Side-chain changes in a nanobody designed against dUTPase

Target, a dUTPase from Bacillota: MNWNELFQMQQRLDQRIQAEHGLEDADLFSKKVLALLVELGELANETRCFKFWSLKPAKEQQVILEEYVDGLHFILSLGLEKSLYYQGALGVENGPVDTTEQFQNVFSSVHLFQESPTQAHYEQLFTAFLQLGITLGFTELEIQEAYYKKNEVNHQRQEEGY

Starting nanobody, numbered sequentially along the chain: EVQLVESGGGLVQAGGSLRLSCAASGRTSRIFAMGWFRQAPGKERTFVARIWLRYGVTYYADSVKGRFTISRDNAKNTVYLQMNSLKPEDTAIYYCAALVLLGGKTVQDYWGQGTQVTVSS

Predicted starting complex, target first:
């Protein structure tokens, strides 16, 4: 599966947004880390995996996929901020693992990457996030195509001046 | 509204080739992806290929990868499916589909009527 094209797509979108807001020279790393943490919390809320006190069902899979892709946006953008790219060195497990544990793995990986933004730590973060996607029931094809949909919507919002 | 018309289907022997075309008309300026699906007799419709128009990125079902190629003309109103090394299991009605951005975040899919492809052994 070709993740490299997603980095190129994200770079064009990031550059466009930064140019339109006068942020070409800004250091956005810390803000993007916080944005990713917020998106991960929103995604967890949509799955409801940790709400042992509630009987409410999780949201529909398409809604969860859209929230997952919002997180992917910041995963890609964080890599670009540090000139790091996903290489696939660690691989993902076939099939789902425990959802709550995998969310915690992703949060831990974000923290580690924030403290030490190395290629190895980026590989760990990206891999943990992909494993979360598998655990939530998404294929790599579904994830990449949902990203393309979101990317197109974001470009159109910029073109229309919203 | 967007209308999609497929053409190029027919009968072909195994190992042969066909090229399908899908012409889009109507409000085509907001189409951002086009693709092909197929439905074999008694089966559900399945994905074949898609092209994302902004970047020209293509995706294929594993069953057709290396044999089928999706492409578009420069006008971006027509997409093609070049089908090579055809097998009897490629026999199906082939449908063109388009994704259209209607405004805000609303995405709408449109479908053609389909064109029959029959691959004889």

All structures and binding outcomes here were predicted, not measured.

In round 1, F32R/W52V/V57M made the nanobody a poorer predicted binder than the starting design. The changes fell in CDR1 and CDR2. Neither sequence could be placed reliably on the target, so the comparison was uncertain and no contacts explained it.

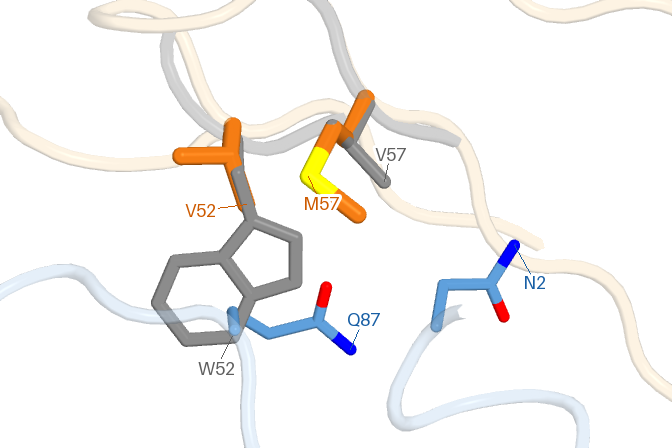
W52V/V57M near target Asn2 and Gln87, with the old binder laid onto the new pose, old side chains gray, new ones orange and target residues blue. The close-ups each come from a single predicted structure, whose polar contacts are dashed; the description keeps to bonds found in a majority of the models.

With Y59L in round 2, the binder was expected to bind far more tightly. A well-defined pose emerged, with CDR2 Leu59 against the target's helical residues Leu141, Gln144, Glu145 and Tyr148. A compact hydrophobic side chain probably suited this patch of leucine, aromatic ring and side-chain methylenes. This became the working design.

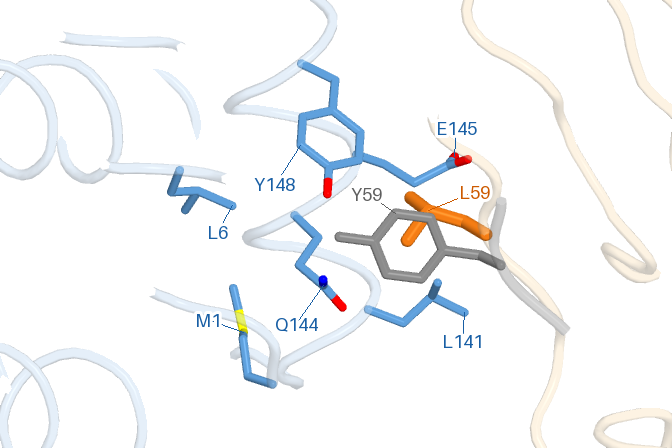
Y59L with target Leu141, Gln144, Glu145 and Tyr148.

The round 3 model suggested that G104E loosened binding. CDR3 Gly104 had only grazed target Arg157, and the glutamate merely brushed Val153, Arg157 and Tyr162 on the target. It formed no salt bridge to offset the likely cost of a new charge, and glycine was kept.

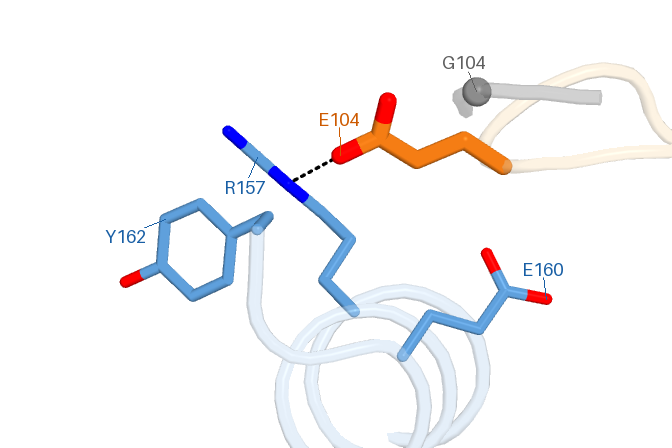
G104E with target Arg157, Glu160 and Tyr162.

Round 4 tried R54L/Y55F/L101Q, and predicted affinity fell sharply. CDR2 Arg54, though close to the target's like-charged Arg16, had formed salt bridges with target Glu152 and Glu159 and rested on His155. Binder Tyr55 had lain against target Met9 and Arg12 and hydrogen-bonded to His155, while CDR3 Leu101 had touched target Gln156. The variant lacked the charge and the hydroxyl and had no reliable pose, but the loss could not be apportioned.

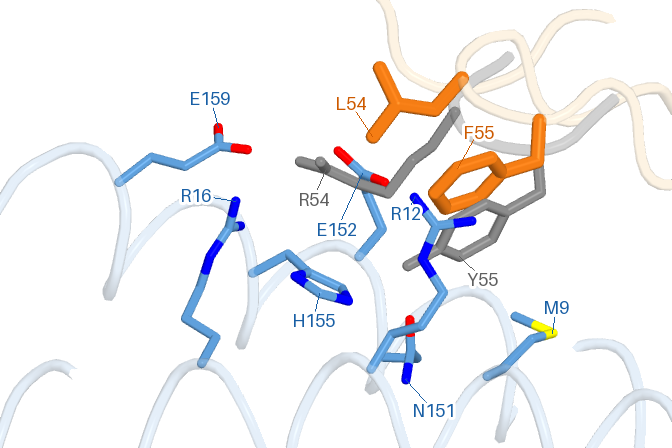
R54L/Y55F, laid onto the earlier pose, with target Met9, Arg12, Arg16, Glu152, His155 and Glu159.

In round 5, R30G gave a roughly equivalent predicted binder. CDR1 Arg30 had formed a salt bridge with target Glu160, whereas glycine made no lasting contact. That ion pair apparently contributed little, as is common for pairs exposed to water. The working design kept Arg30.

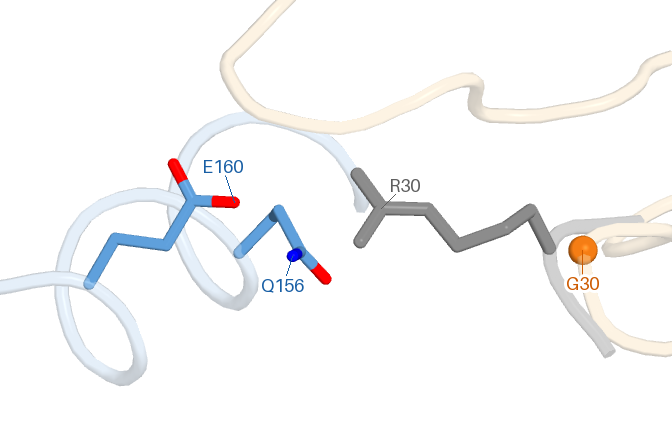
R30G with target Gln156 and Glu160.

With R30G/R50K/L101V in round 6, binding was expected to be much weaker. No dependable pose remained. CDR2 Arg50 had been paired with target Glu145, and lysine keeps the charge but has less reach and fewer hydrogen-bond donors. Valine likewise shortened the side chain that had met target Gln156. Since R30G alone had been tolerated, suspicion fell on these two changes, without separating them.

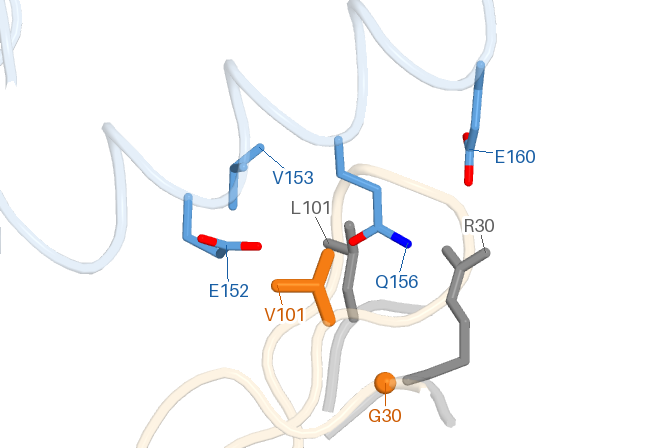
L101V/R30G with target Glu152, Val153, Gln156 and Glu160.

Modelling in round 7 suggested that V107T left binding about the same. CDR3 Val107 had leaned on target Lys149, and the similarly shaped threonine kept that contact and added a hydrogen bond to it. The bond perhaps only replaced one to water. Valine stayed.

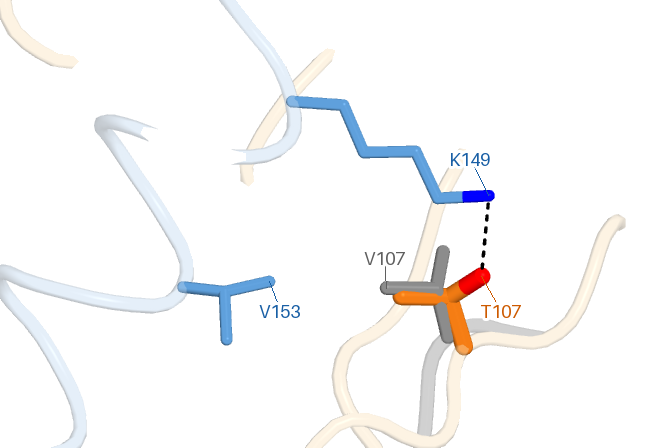
V107T with target Lys149 and Val153.

Round 8 tested L101F, which raised the predicted affinity. Leucine had reached only target Gln156, while the ring covered both Gln156 and Glu160. In CDR2, Arg50 also settled against target Glu145, and Trp52 gained a hydrogen bond to it. The larger side chain may have seated the whole binder better, and it joined Leu59 in the working design.

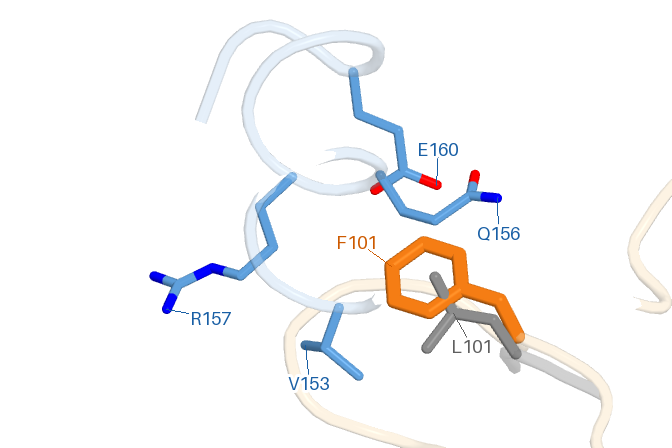
L101F with target Val153, Gln156, Arg157 and Glu160.

In round 9, R54L made the nanobody a far poorer predicted binder. This change alone was enough to leave the pose unresolved. Leucine could not replace the salt bridges to target Glu152 and Glu159, which evidently mattered more than any repulsion from target Arg16. Arg54 was retained.

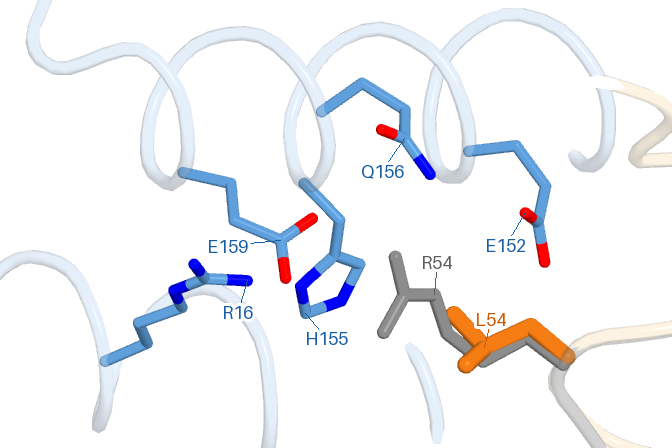
R54L with target Arg16, Glu152, His155 and Glu159.

With L59E in round 10, the binder was expected to bind far less tightly. Leucine's fit against target Leu141, Gln144, Glu145 and Tyr148 gave way to no credible pose. A carboxylate there would probably have been partly buried and repelled by Glu145.

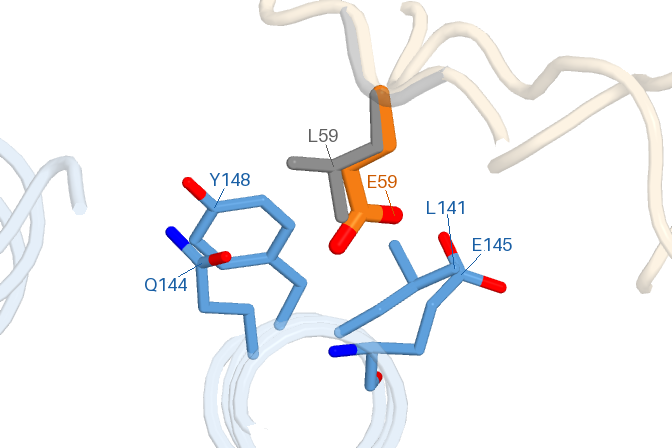
L59E, laid onto the earlier pose, with target Leu141, Gln144, Glu145 and Tyr148.

The round 11 model suggested that R54A/Y55L/G103S greatly loosened binding. The variant could not be docked with confidence. It lacked Arg54's charge and Tyr55's ring and hydroxyl, which had engaged target Met9, Arg12 and His155, while Gly103 had only skimmed target Glu160. Losing the arginine could have sufficed, as in round 9, so the other two changes could not be judged.

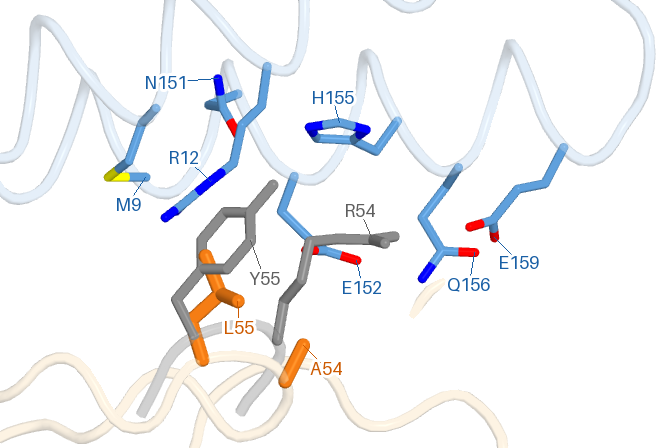
Y55L/R54A, laid onto the earlier pose, with target Met9, Arg12, Glu152, His155 and Glu159.

Round 12 examined R50Y, and predicted affinity dropped steeply. Tyrosine still touched target Glu145 but could not form arginine's salt bridge. That glutamate also lost its contact with the binder's framework Phe47 and its hydrogen bond to Trp52. Arg50 thus seemed to hold together a cluster of binder side chains around one target acid.

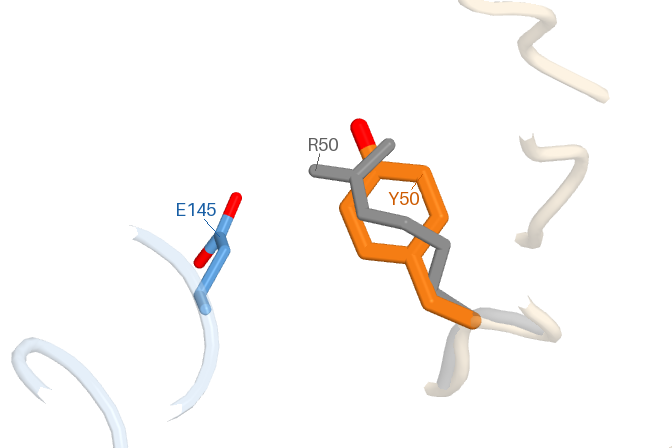
R50Y with target Glu145.

In round 13, the reversion L59Y produced a much poorer predicted binder. Tyrosine met the same four target residues as leucine and added hydrogen bonds to Gln144 and Tyr148, although binder Phe47 lost touch with target Glu145. These contacts hardly explained so large a drop. The ring may have been too bulky for a patch that, in rounds 2 and 10 too, had favored leucine.

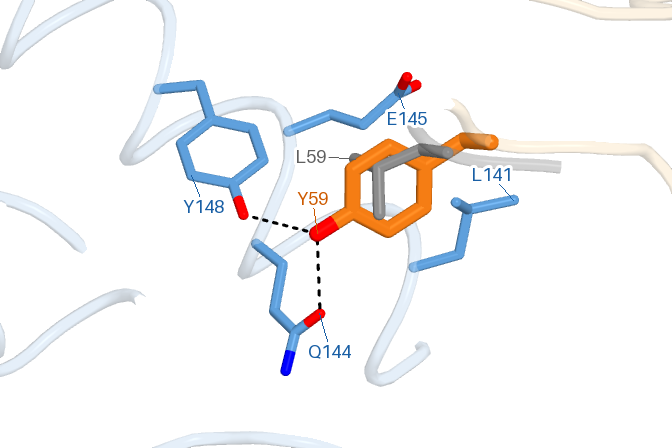
L59Y with target Leu141, Gln144, Glu145 and Tyr148.

With V57A in round 14, weaker binding was expected. CDR2 Val57 had spanned target Glu5 and Tyr148, but alanine reached only Tyr148, and binder Trp52 lost its hydrogen bond to target Glu145. Valine's two extra methyl groups probably filled useful space, and it was kept.

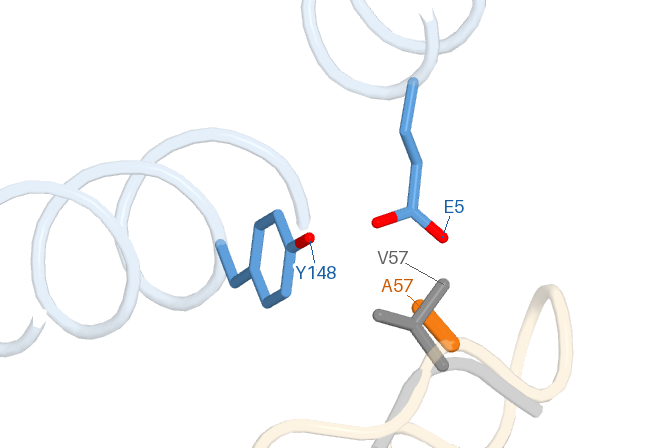
V57A with target Glu5 and Tyr148.

Modelling in round 15 suggested that F101L/G103N/G104V loosened binding. Leu101 gave up target Glu160, and Asn103 made no stable contact. Val104 lay against target Arg157 and Glu160 but lacked the backbone hydrogen bond that Gly104 had by then formed with target Tyr162. The extra contacts of binder Arg50 and Trp52 with target Glu145 also vanished. Undoing round 8 could have accounted for the decline, leaving the effect of the other changes unclear.

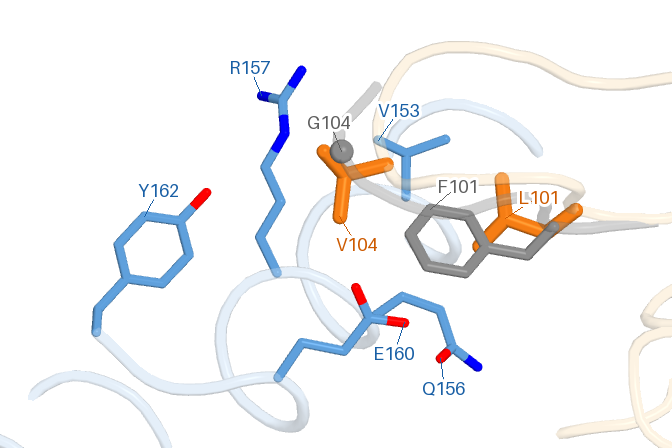
G104V/F101L with target Val153, Gln156, Arg157, Glu160 and Tyr162.

Round 16 combined R30G/V57I/F101L, which lowered the predicted affinity. Ile57 added target Met9 to valine's contacts, Leu101 touched target Val153 and Gln156, and binder Phe32 reached target Lys149. However, positions 30 and 101 both let go of target Glu160, and Trp52 again lost its hydrogen bond. Removing Phe101 was a plausible cause, and isoleucine's own effect remained unknown.

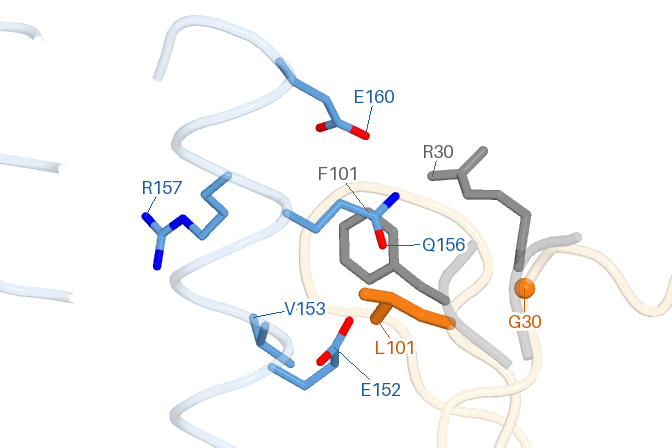
F101L/R30G with target Glu152, Val153, Gln156, Arg157 and Glu160.

In round 17, W52F yielded an essentially equivalent predicted binder. Phenylalanine preserved tryptophan's packing against target Tyr148 and Lys149. It lost both the contact and the hydrogen bond with target Glu145, and binder Phe47 and Arg50 no longer packed against that residue, though the salt bridge survived. The aromatic face therefore seemed to matter more than the indole hydrogen bond. The working design kept Trp52.

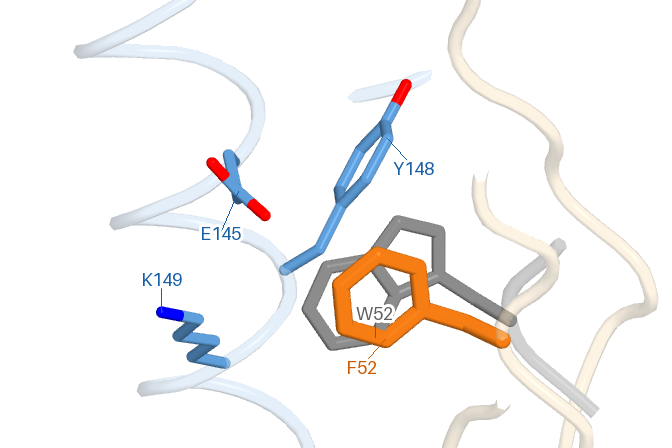
W52F with target Glu145, Tyr148 and Lys149.

With F101M/G103S/G104S in round 18, the binder was expected to bind more tightly. Flexible Met101 lay along target Glu152, Val153 and Gln156, while Ser103 only brushed Gln156 and Glu160. Ser104 traded glycine's bond to target Tyr162 for packing against Gln156 and Arg157, with backbone and side-chain hydrogen bonds to Glu160. Binder Lys105 moved away from the like charge of target Arg157. Together these shifts apparently outweighed the lost salt bridges from Arg30 to target Glu160 and from Arg54 to target Glu159. No single change could be credited, and all three were adopted.

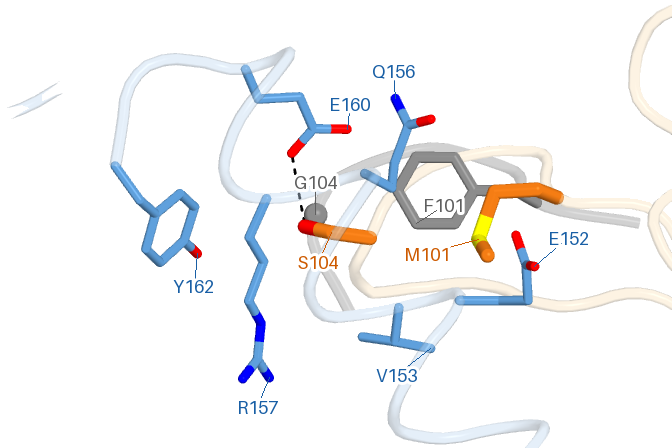
G104S/F101M with target Glu152, Val153, Gln156, Arg157, Glu160 and Tyr162.

The best design carried Y59L/L101M/G103S/G104S, had a confidently modelled interface and was predicted to bind far better than the start.

Final sequence: EVQLVESGGGLVQAGGSLRLSCAASGRTSRIFAMGWFRQAPGKERTFVARIWLRYGVTLYADSVKGRFTISRDNAKNTVYLQMNSLKPEDTAIYYCAALVMLSSKTVQDYWGQGTQVTVSS

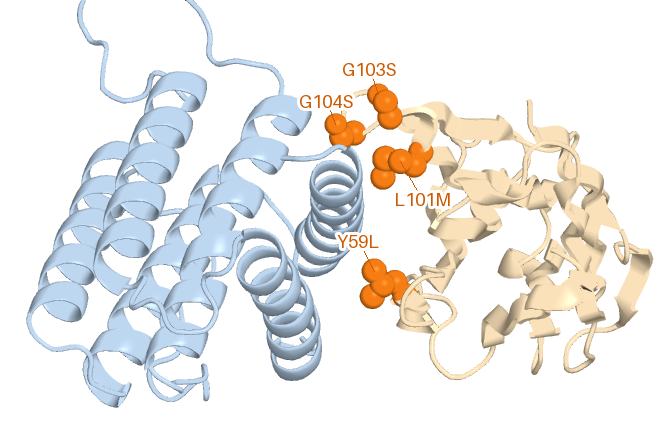
The final complex, with the target pale blue, the binder pale orange and side chains that differ from the start as orange spheres.

The predictions favored a binder that follows the target's helical surface from Leu141 to Glu160, with CDR2 carrying much of the interface. They called for leucine at position 59 against target Leu141 and Tyr148, and for arginines at 50 and 54 to pair with target Glu145 and Glu152. Either tryptophan or phenylalanine served at 52, over target Tyr148 and Lys149, and valine did better than alanine at 57. Tyr55 linked target Met9, Arg12 and His155, but was never tested alone.

In CDR3, the models preferred phenylalanine to leucine at 101 and, better still, Met101 together with Ser103 and Ser104 along target Glu152 to Glu160. They disfavored uncharged replacements at 50 or 54, tyrosine or glutamate at 59, and glutamate at 104. Arg30's salt bridge appeared dispensable, and extra hydrogen bonds at 59 or 107 brought no predicted gain.